Sequence changes in a designed minibinder against a CENP-V/GFA domain-containing protein

The target is a CENP-V/GFA domain-containing protein from Cutaneotrichosporon: MPLSGSCLCGAVTVTIKDPAPVLAEGLEVCGCTDCRQFTGCARGAEFLDAQTANVEFKGADNLKMYEKGTDAGNKYKRHFCGTCGSSVYDQTSMRDGKQLVVHAGGCSESRAARRRDGGRQEAAQESLMPGVFPPGSLPKPSVYIWRRSAEEWDAPLPGVMALDKQDMPGEGE
The starting binder is a 79-residue minibinder: DAIARIEALARELRRTRDEQRRYRIARRIKWAAGMVSSELYTAYRYLRFNVPPPIGSPRDQIKDPELRELFDRIEAAVQ

Predicted complex (target, then binder):
Amino acid sequence: MPLSGSCLCGAVTVTIKDPAPVLAEGLEVCGCTDCRQFTGCARGAEFLDAQTANVEFKGADNLKMYEKGTDAGNKYKRHFCGTCGSSVYDQTSMRDGKQLVVHAGGCSESRAARRRDGGRQEAAQESLMPGVFPPGSLPKPSVYIWRRSAEEWDAPLPGVMALDKQDMPGEGE
Amino acid sequence: DAIARIEALARELRRTRDEQRRYRIARRIKWAAGMVSSELYTAYRYLRFNVPPPIGSPRDQIKDPELRELFDRIEAAVQ
Repeated sequence: MPLSGSCLCGAVTVTIKDPAPVLAEGLEVCGCTDCRQFTGCARGAEFLDAQTANVEFKGADNLKMYEKGTDAGNKYKRHFCGTCGSSVYDQTSMRDGKQLVVHAGGCSESRAARRRDGGRQEAAQESLMPGVFPPGSLPKPSVYIWRRSAEEWDAPLPGVMALDKQDMPGEGE
Repeated sequence: DAIARIEALARELRRTRDEQRRYRIARRIKWAAGMVSSELYTAYRYLRFNVPPPIGSPRDQIKDPELRELFDRIEAAVQ
């Protein structure tokens, strides 16, 4: 059943259409400096990772965006409510050597329906800020990333995977 | 290319017993699948987290025969 949340003022609503695999994956906790600055939280940010097609936004006209590139050539688009400032999600465009991000179904003549490759197209990914969702709906953290930036007092939950960096394909991990 | 990377990661996963390393490899497969197709990415997440899709099996989410065969190799490596 879908999972819905909103920003502080209610102007932006986020819905995960099929939340089961997203919740089963658990929260990713990122301690990098950018995430700390985006959320204003010393411990960084928590994320639910969902495919763009699995996420629906209402009130998206209220969102503002800040884009920042990394040294590895990836671009992060961080979205927040322009009324209340709530951090809502970020979106990563991964570099594959050609810097191409393509969404399905951009053709008016149903060209996506005629495609021969059986759905071979790049998937955009959303990192949703779990604080927009109601209490009691969120899973445990399953991985902590960018631990090299974490405060000395900031211990991960016992038994949970902790990484110095992010472990992305094509990154200098 | 991303398909070749997934194949290499699946081979590495099959020969890796350390749970932490297996987790890191499985995570890299997720990101690489997202670069290939939304169907493969979706199927992989149902498989990895042992979640039944609304309709059919995880494999049934993929239409492309070559990607279905790739998924079969991933499935063998995950288990």
Structures and outcomes alike are computed, not measured: each change in binding reflects how favorably a structure prediction model rates that variant's interface.

The first step makes three swaps in the starting binder: Arg45 to Trp, Pro54 to Met and Leu67 to Met. Together they are predicted to be very harmful, and the starting design remains the running best. Before the change, Arg45, on helix 3, forms a salt bridge with target Glu25, and its side chain hydrogen-bonds to the backbone of target Asp49. Pro54, in a loop, only grazes target Asp18, while Leu67, on helix 4, rests against target Arg120. The variant has no reliably predicted placement, so its new contacts cannot be read. Trp45 has no positive charge to offer an acidic patch, which probably contributes, but the three swaps are not separated.

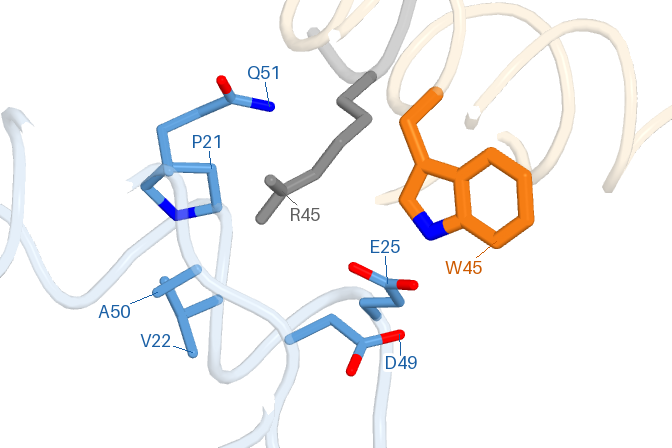
Arg45 to Trp, with the old side chain in gray, the new one in orange and target residues including Glu25, Asp49 and Gln51 in blue. In every panel, a dashed line is a polar contact in that particular model; only those that persist from model to model count as bonds in the text.

The second step tests Arg5 to Asp on helix 1 and Glu66 to Met on helix 4. Predicted affinity is essentially unchanged, and neither swap is carried forward. Arg5 starts with only a slight contact to target Pro169, and Asp5 has no steady contact at all. Glu66 starts in a salt bridge with target Arg120; Met66 cannot form one, and neighboring Leu67 also loses its contact with that arginine. The flat result suggests that this edge of the interface, around target Arg120, contributes little to the prediction.

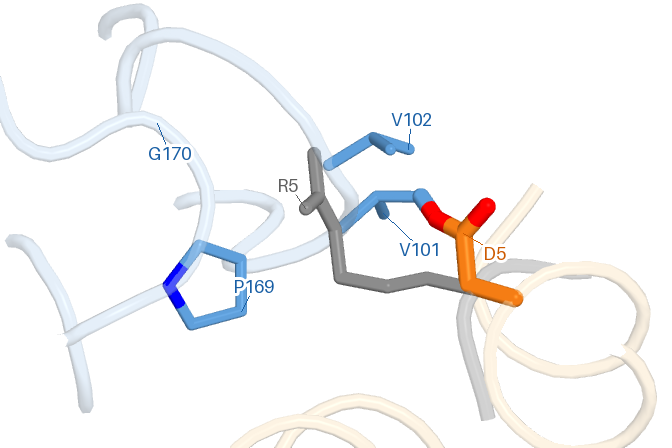
Arg5 to Asp, shown with target residues Val101, Val102, Pro169 and Gly170.

Next come two swaps on helix 2, Gln20 to Met and Arg27 to Glu. The variant is expected to be a weaker binder, so the running best is still the starting design. Gln20 had been lying against target Met161. Arg27 had paired with target Glu28 and used its side chain to hydrogen-bond to the backbone of target Gln166. The new pose is too uncertain to show what replaces these contacts. A likely factor is charge: Glu27 would place a negative group where the target already presents Glu28, although the part played by Met20 remains unknown.

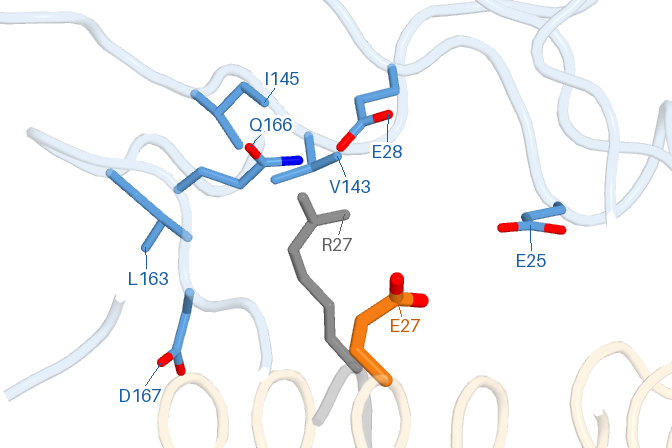
Arg27 to Glu, shown with target residues including Glu25, Glu28, Gln166 and Asp167.

The fourth step combines Gln20 to Lys, Tyr23 to Phe and Tyr41 to Ala. This set is computed to be favorable, and all three swaps enter the running best. Lys20 keeps the contact with target Met161, and Phe23 keeps those with target Val143 and Met161, so the ring stays while its hydroxyl goes. On helix 3, Tyr41 had covered target Gln51 and Gln125, whereas Ala41 has only a faint contact with Gln51. Binder Arg45 now lies against Gln51, but the hydrogen bonds to Gln51 from the backbone of Ser38 and from Thr42 disappear. On balance the contacts do not explain the gain, and no single swap can be credited with it.

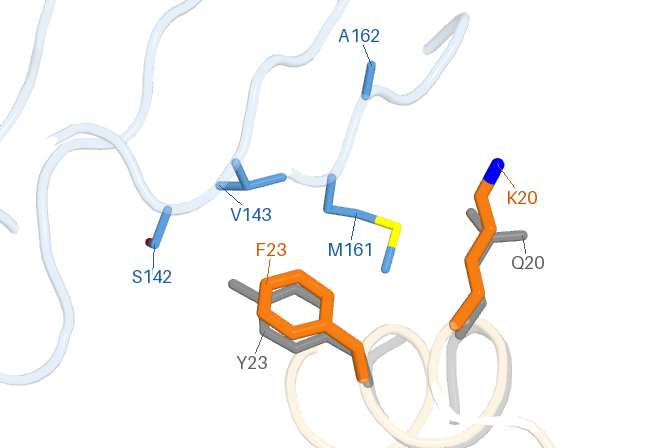
Tyr23 to Phe and Gln20 to Lys, shown with target residues Ser142, Val143, Met161 and Ala162.

On that new background, the fifth step tries Arg27 to Ile, Trp31 to Arg and Ser38 to Pro. Predicted affinity is much lower, and none of the three is kept. Arg27 was paired with target Glu28, Trp31 was spread over target Gln125, Met168 and Pro169, and Ser38 sat against target Ala123. No dependable pose emerges for the variant. One plausible reason is that Arg31 swaps a broad aromatic surface for a charged chain beside largely nonpolar neighbors, but Ile27 and Pro38 arrive at the same time and could matter as much.

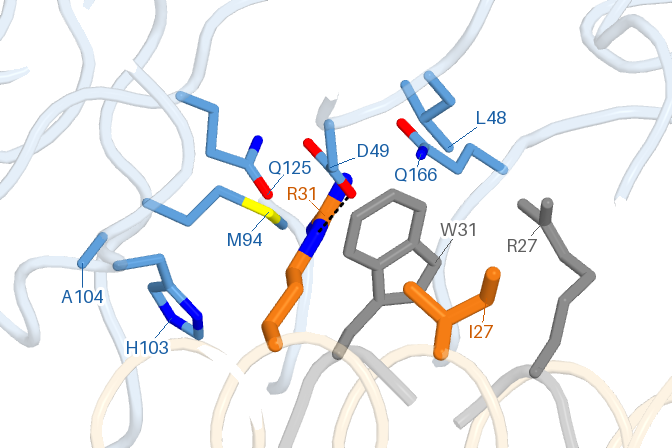
Trp31 to Arg and Arg27 to Ile, shown with target residues including Met94, His103, Gln125 and Gln166.

The sixth step pairs Met35 to Arg, at the end of helix 2, with Ser37 to Tyr and Asp64 to Trp, both in loops. The combination is predicted to be severely harmful and is dropped. Met35 had rested on target Met94, Ser37 had lightly touched target Gln121, Glu122 and Ala123, and Asp64 had formed a salt bridge with target Arg120. The variant's placement is again unreliable. All three new side chains are larger than the old ones, so crowding is a reasonable suspicion, though the prediction does not show which swap is responsible.

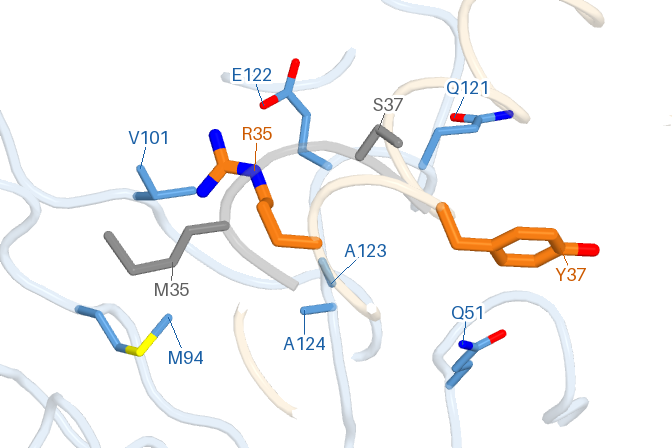
Met35 to Arg and Ser37 to Tyr, shown with target residues including Met94, Gln121, Glu122 and Ala123.

Positions 27 and 35 return in the seventh step, now as Arg27 to Gln and Met35 to Ser. The result is expected to be a stronger binder, and both swaps join the running best. Gln27 gives up the salt bridge with target Glu28 and lies loosely near Glu25 and Glu28. Ser35 leaves target Met94 and makes light contact with target Val101, Gln121, Glu122 and Ala123. The whole binder also shifts: Arg5 gains a salt bridge with target Asp96, and Lys20 and Phe23 both reach target Leu163, while Arg5 leaves Pro169 and Arg24 loses its contacts with Leu163 and Asp167. The smaller side chains may allow this resettling, but the two swaps cannot be told apart.

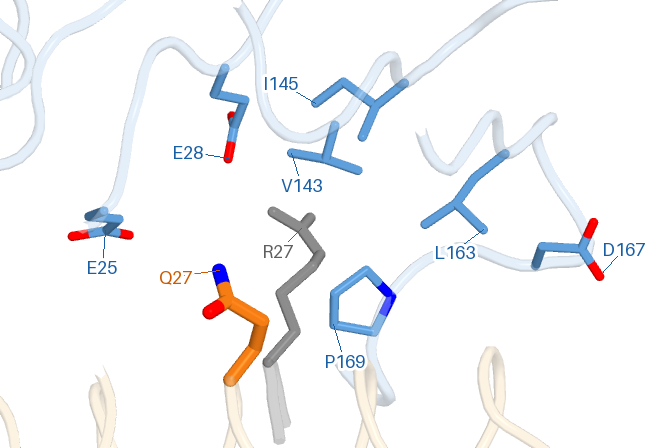
Arg27 to Gln, shown with target residues including Glu25, Glu28, Leu163 and Asp167.

The eighth step changes Gln27 to Glu and Glu39 to Asn. Predicted affinity drops sharply, so Gln27 and Glu39 stay. Residue 39, on helix 3, has no steady target contact before or after. Glu27, by contrast, sits close to target Glu25, and the pose moves: the salt bridges from Arg5 and Arg28 to target Asp96 are lost, as is Trp31's contact with target Met94. Repulsion between like charges at position 27 is the likeliest explanation, and it agrees with the earlier loss when Glu was placed there.

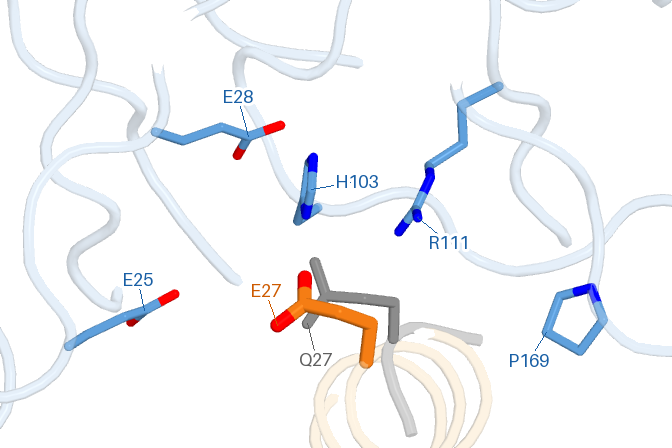
Gln27 to Glu, shown with target residues Glu25, Glu28, His103, Arg111 and Pro169.

Two conservative swaps follow, Ser38 to Thr at the start of helix 3 and Ile55 to Val in a loop. Together they are predicted to be helpful, and both are carried forward. Thr38 makes the same hydrogen bond from its backbone to target Gln51 that Ser38 made, and residue 55 has no steady target contact in either form. The listed contacts therefore give no reason for the improvement.

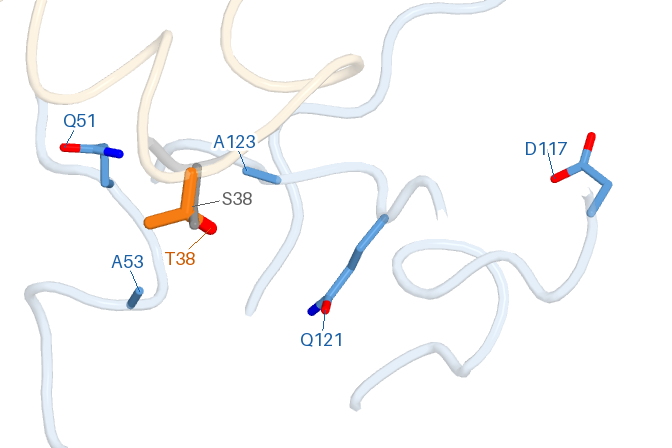
Ser38 to Thr, shown with target residues Gln51, Ala53, Asp117, Gln121 and Ala123.

The tenth step makes two changes on helix 2, Glu19 to Asp and Val36 to Pro. The variant is computed to be strongly unfavorable, and the running best does not change. Glu19 has only a marginal contact with target Met161, and Val36 has a similarly slight one with target Arg120, so little direct contact was at stake. The new pose cannot be trusted. Proline fits poorly into most helices, so Pro36 may disturb the binder's own fold, though Asp19 is not ruled out.

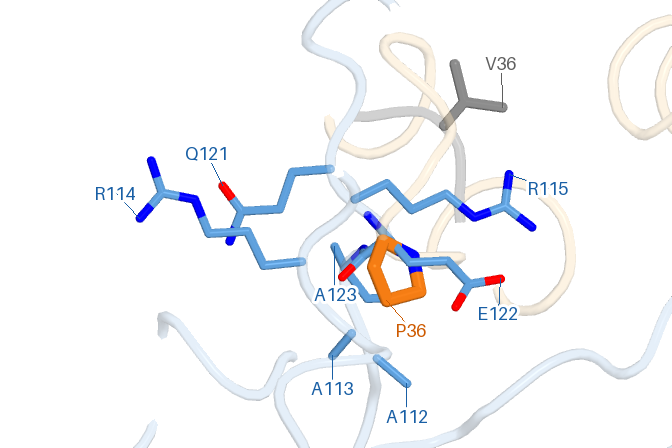
Val36 to Pro, with the variant laid onto the earlier design's pose and target residues including Arg115, Gln121, Glu122 and Ala123.

Ala32 to Ile, on helix 2, and Pro54 to His, in a loop, make up the eleventh step. Predicted affinity is far lower, and neither swap is retained. Neither original residue has a steady contact with the target, and the variant has no trustworthy pose. The interface contacts thus leave the size of the loss unexplained.

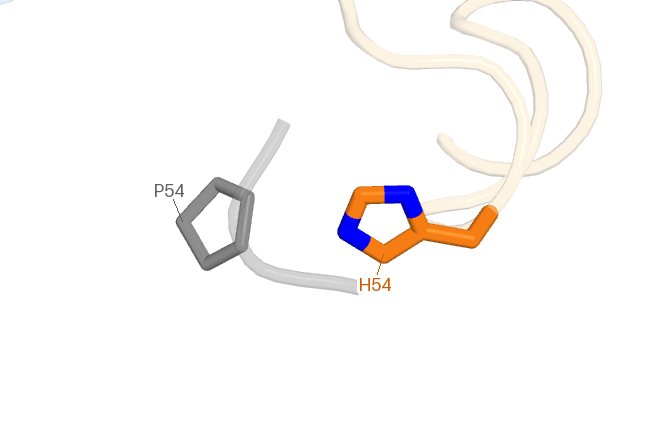
Pro54 to His, with the variant laid onto the earlier design's pose and no target residue close enough to be drawn.

Arg21 to Glu, on helix 2, is then tried with Asn50 to Arg, in a loop. The pair is predicted to be harmful, and the running best keeps Arg21 and Asn50. Neither position has a steady target contact before or after, yet the pose shifts. Binder Arg24 loses both its salt bridge with target Glu171 and its contact with target Met168, while Arg28 gains a contact with target Pro169 and Trp31 gains one with Met168. A negative charge at position 21 may disturb nearby Arg24, but Arg50 is also present.

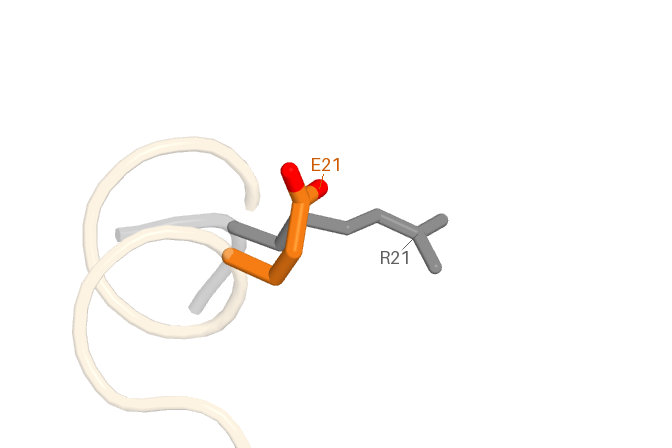
Arg21 to Glu, with no target residue close enough to be drawn.

The thirteenth step repeats Arg21 to Glu, this time beside Glu7 to Asp on helix 1. The variant is expected to be a weaker binder and is set aside. Again neither residue touches the target steadily, and again Arg24 loses target Met168 and Glu171 as the pose moves. Seeing the same loss with a different partner swap strengthens the suspicion about Glu21 without proving it.

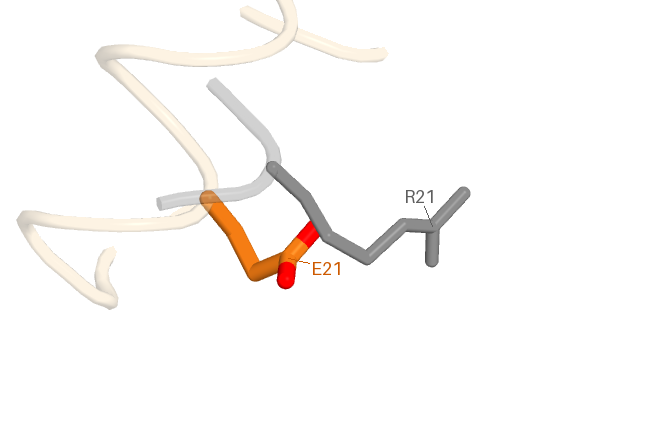
Arg21 to Glu in the variant that also carries Glu7 to Asp, with no target residue close enough to be drawn.

In the fourteenth step, Arg21 to Glu is joined by Pro54 to His. This pairing is predicted to be much worse than the running best, which stands. Both original residues lack steady target contacts, and the variant's pose is unreliable, so the contacts cannot explain the loss. Each swap has now appeared only in losing combinations, but neither has been tested alone.

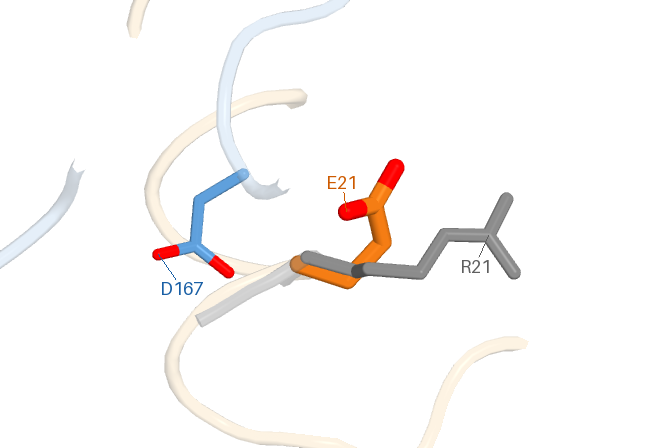
Arg21 to Glu, with the variant laid onto the earlier design's pose and target residue Asp167.

The fifteenth step takes Phe23 to Val on helix 2 and Thr42 to His on helix 3. Predicted affinity falls steeply, and both swaps are rejected. Phe23 had covered target Val143, Met161 and Leu163, and Thr42 had hydrogen-bonded to target Gln51. No reliable pose replaces them. Val is smaller and lacks the aromatic ring, so it probably covers this nonpolar patch less well, although His42 may share the blame.

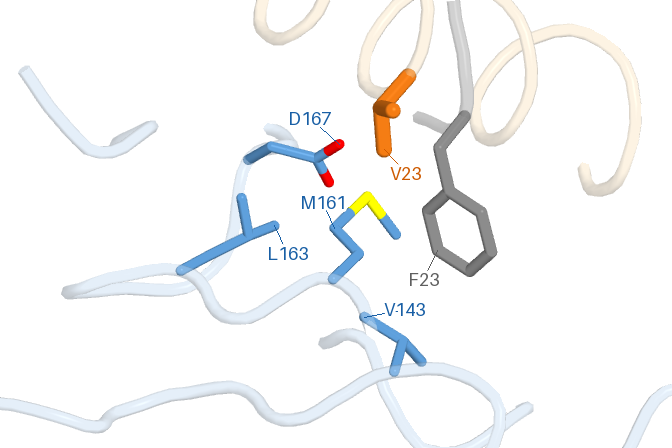
Phe23 to Val, shown with target residues Val143, Met161, Leu163 and Asp167.

The overall best is therefore the design completed by Ser38 to Thr and Ile55 to Val. It also carries Gln20 to Lys, Tyr23 to Phe, Arg27 to Gln, Met35 to Ser and Tyr41 to Ala, and it is predicted to bind far better than the starting design: DAIARIEALARELRRTRDEKRRFRIAQRIKWAAGSVSTELATAYRYLRFNVPPPVGSPRDQIKDPELRELFDRIEAAVQ

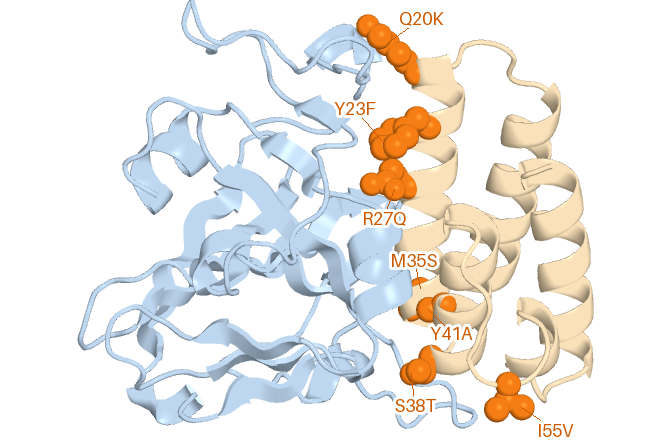
The whole final complex, with the target in pale blue, the binder in pale orange and the side chains that differ from the start as orange spheres.

Taken together, the predictions favor a binder that meets this target with two kinds of surface. The first is nonpolar: Phe23 covers target Val143, Met161 and Leu163, and Trp31 covers Met94 and His103. Large aromatic side chains suit both positions, and the variants with Val23 or Arg31 did poorly, though always alongside other swaps. The second is positively charged: Lys30 and Arg45 pair with target Glu25 and Asp49, while Arg24 and Arg28 pair with Glu171. Of these four, only Arg45 was changed, and the Trp variant lost heavily in company with two other swaps. Lys20 also fits, lying along Met161, Leu163 and Asp167.

Around these, Thr42 and the backbone of Thr38 hydrogen-bond to target Gln51, and Tyr46 hydrogen-bonds to Asp18. Position 27 favors a neutral, polar Gln over Glu, which faces acidic neighbors; Ile there also lost, but with two other swaps. Position 35 accepts a small Ser, while a bulky, charged Arg appeared only in a losing set. The predictions also advise against proline at position 36 and Glu at position 21, with the caution that neither was isolated. Positions without target contact still deserve care, since swaps there accompanied some of the largest predicted losses.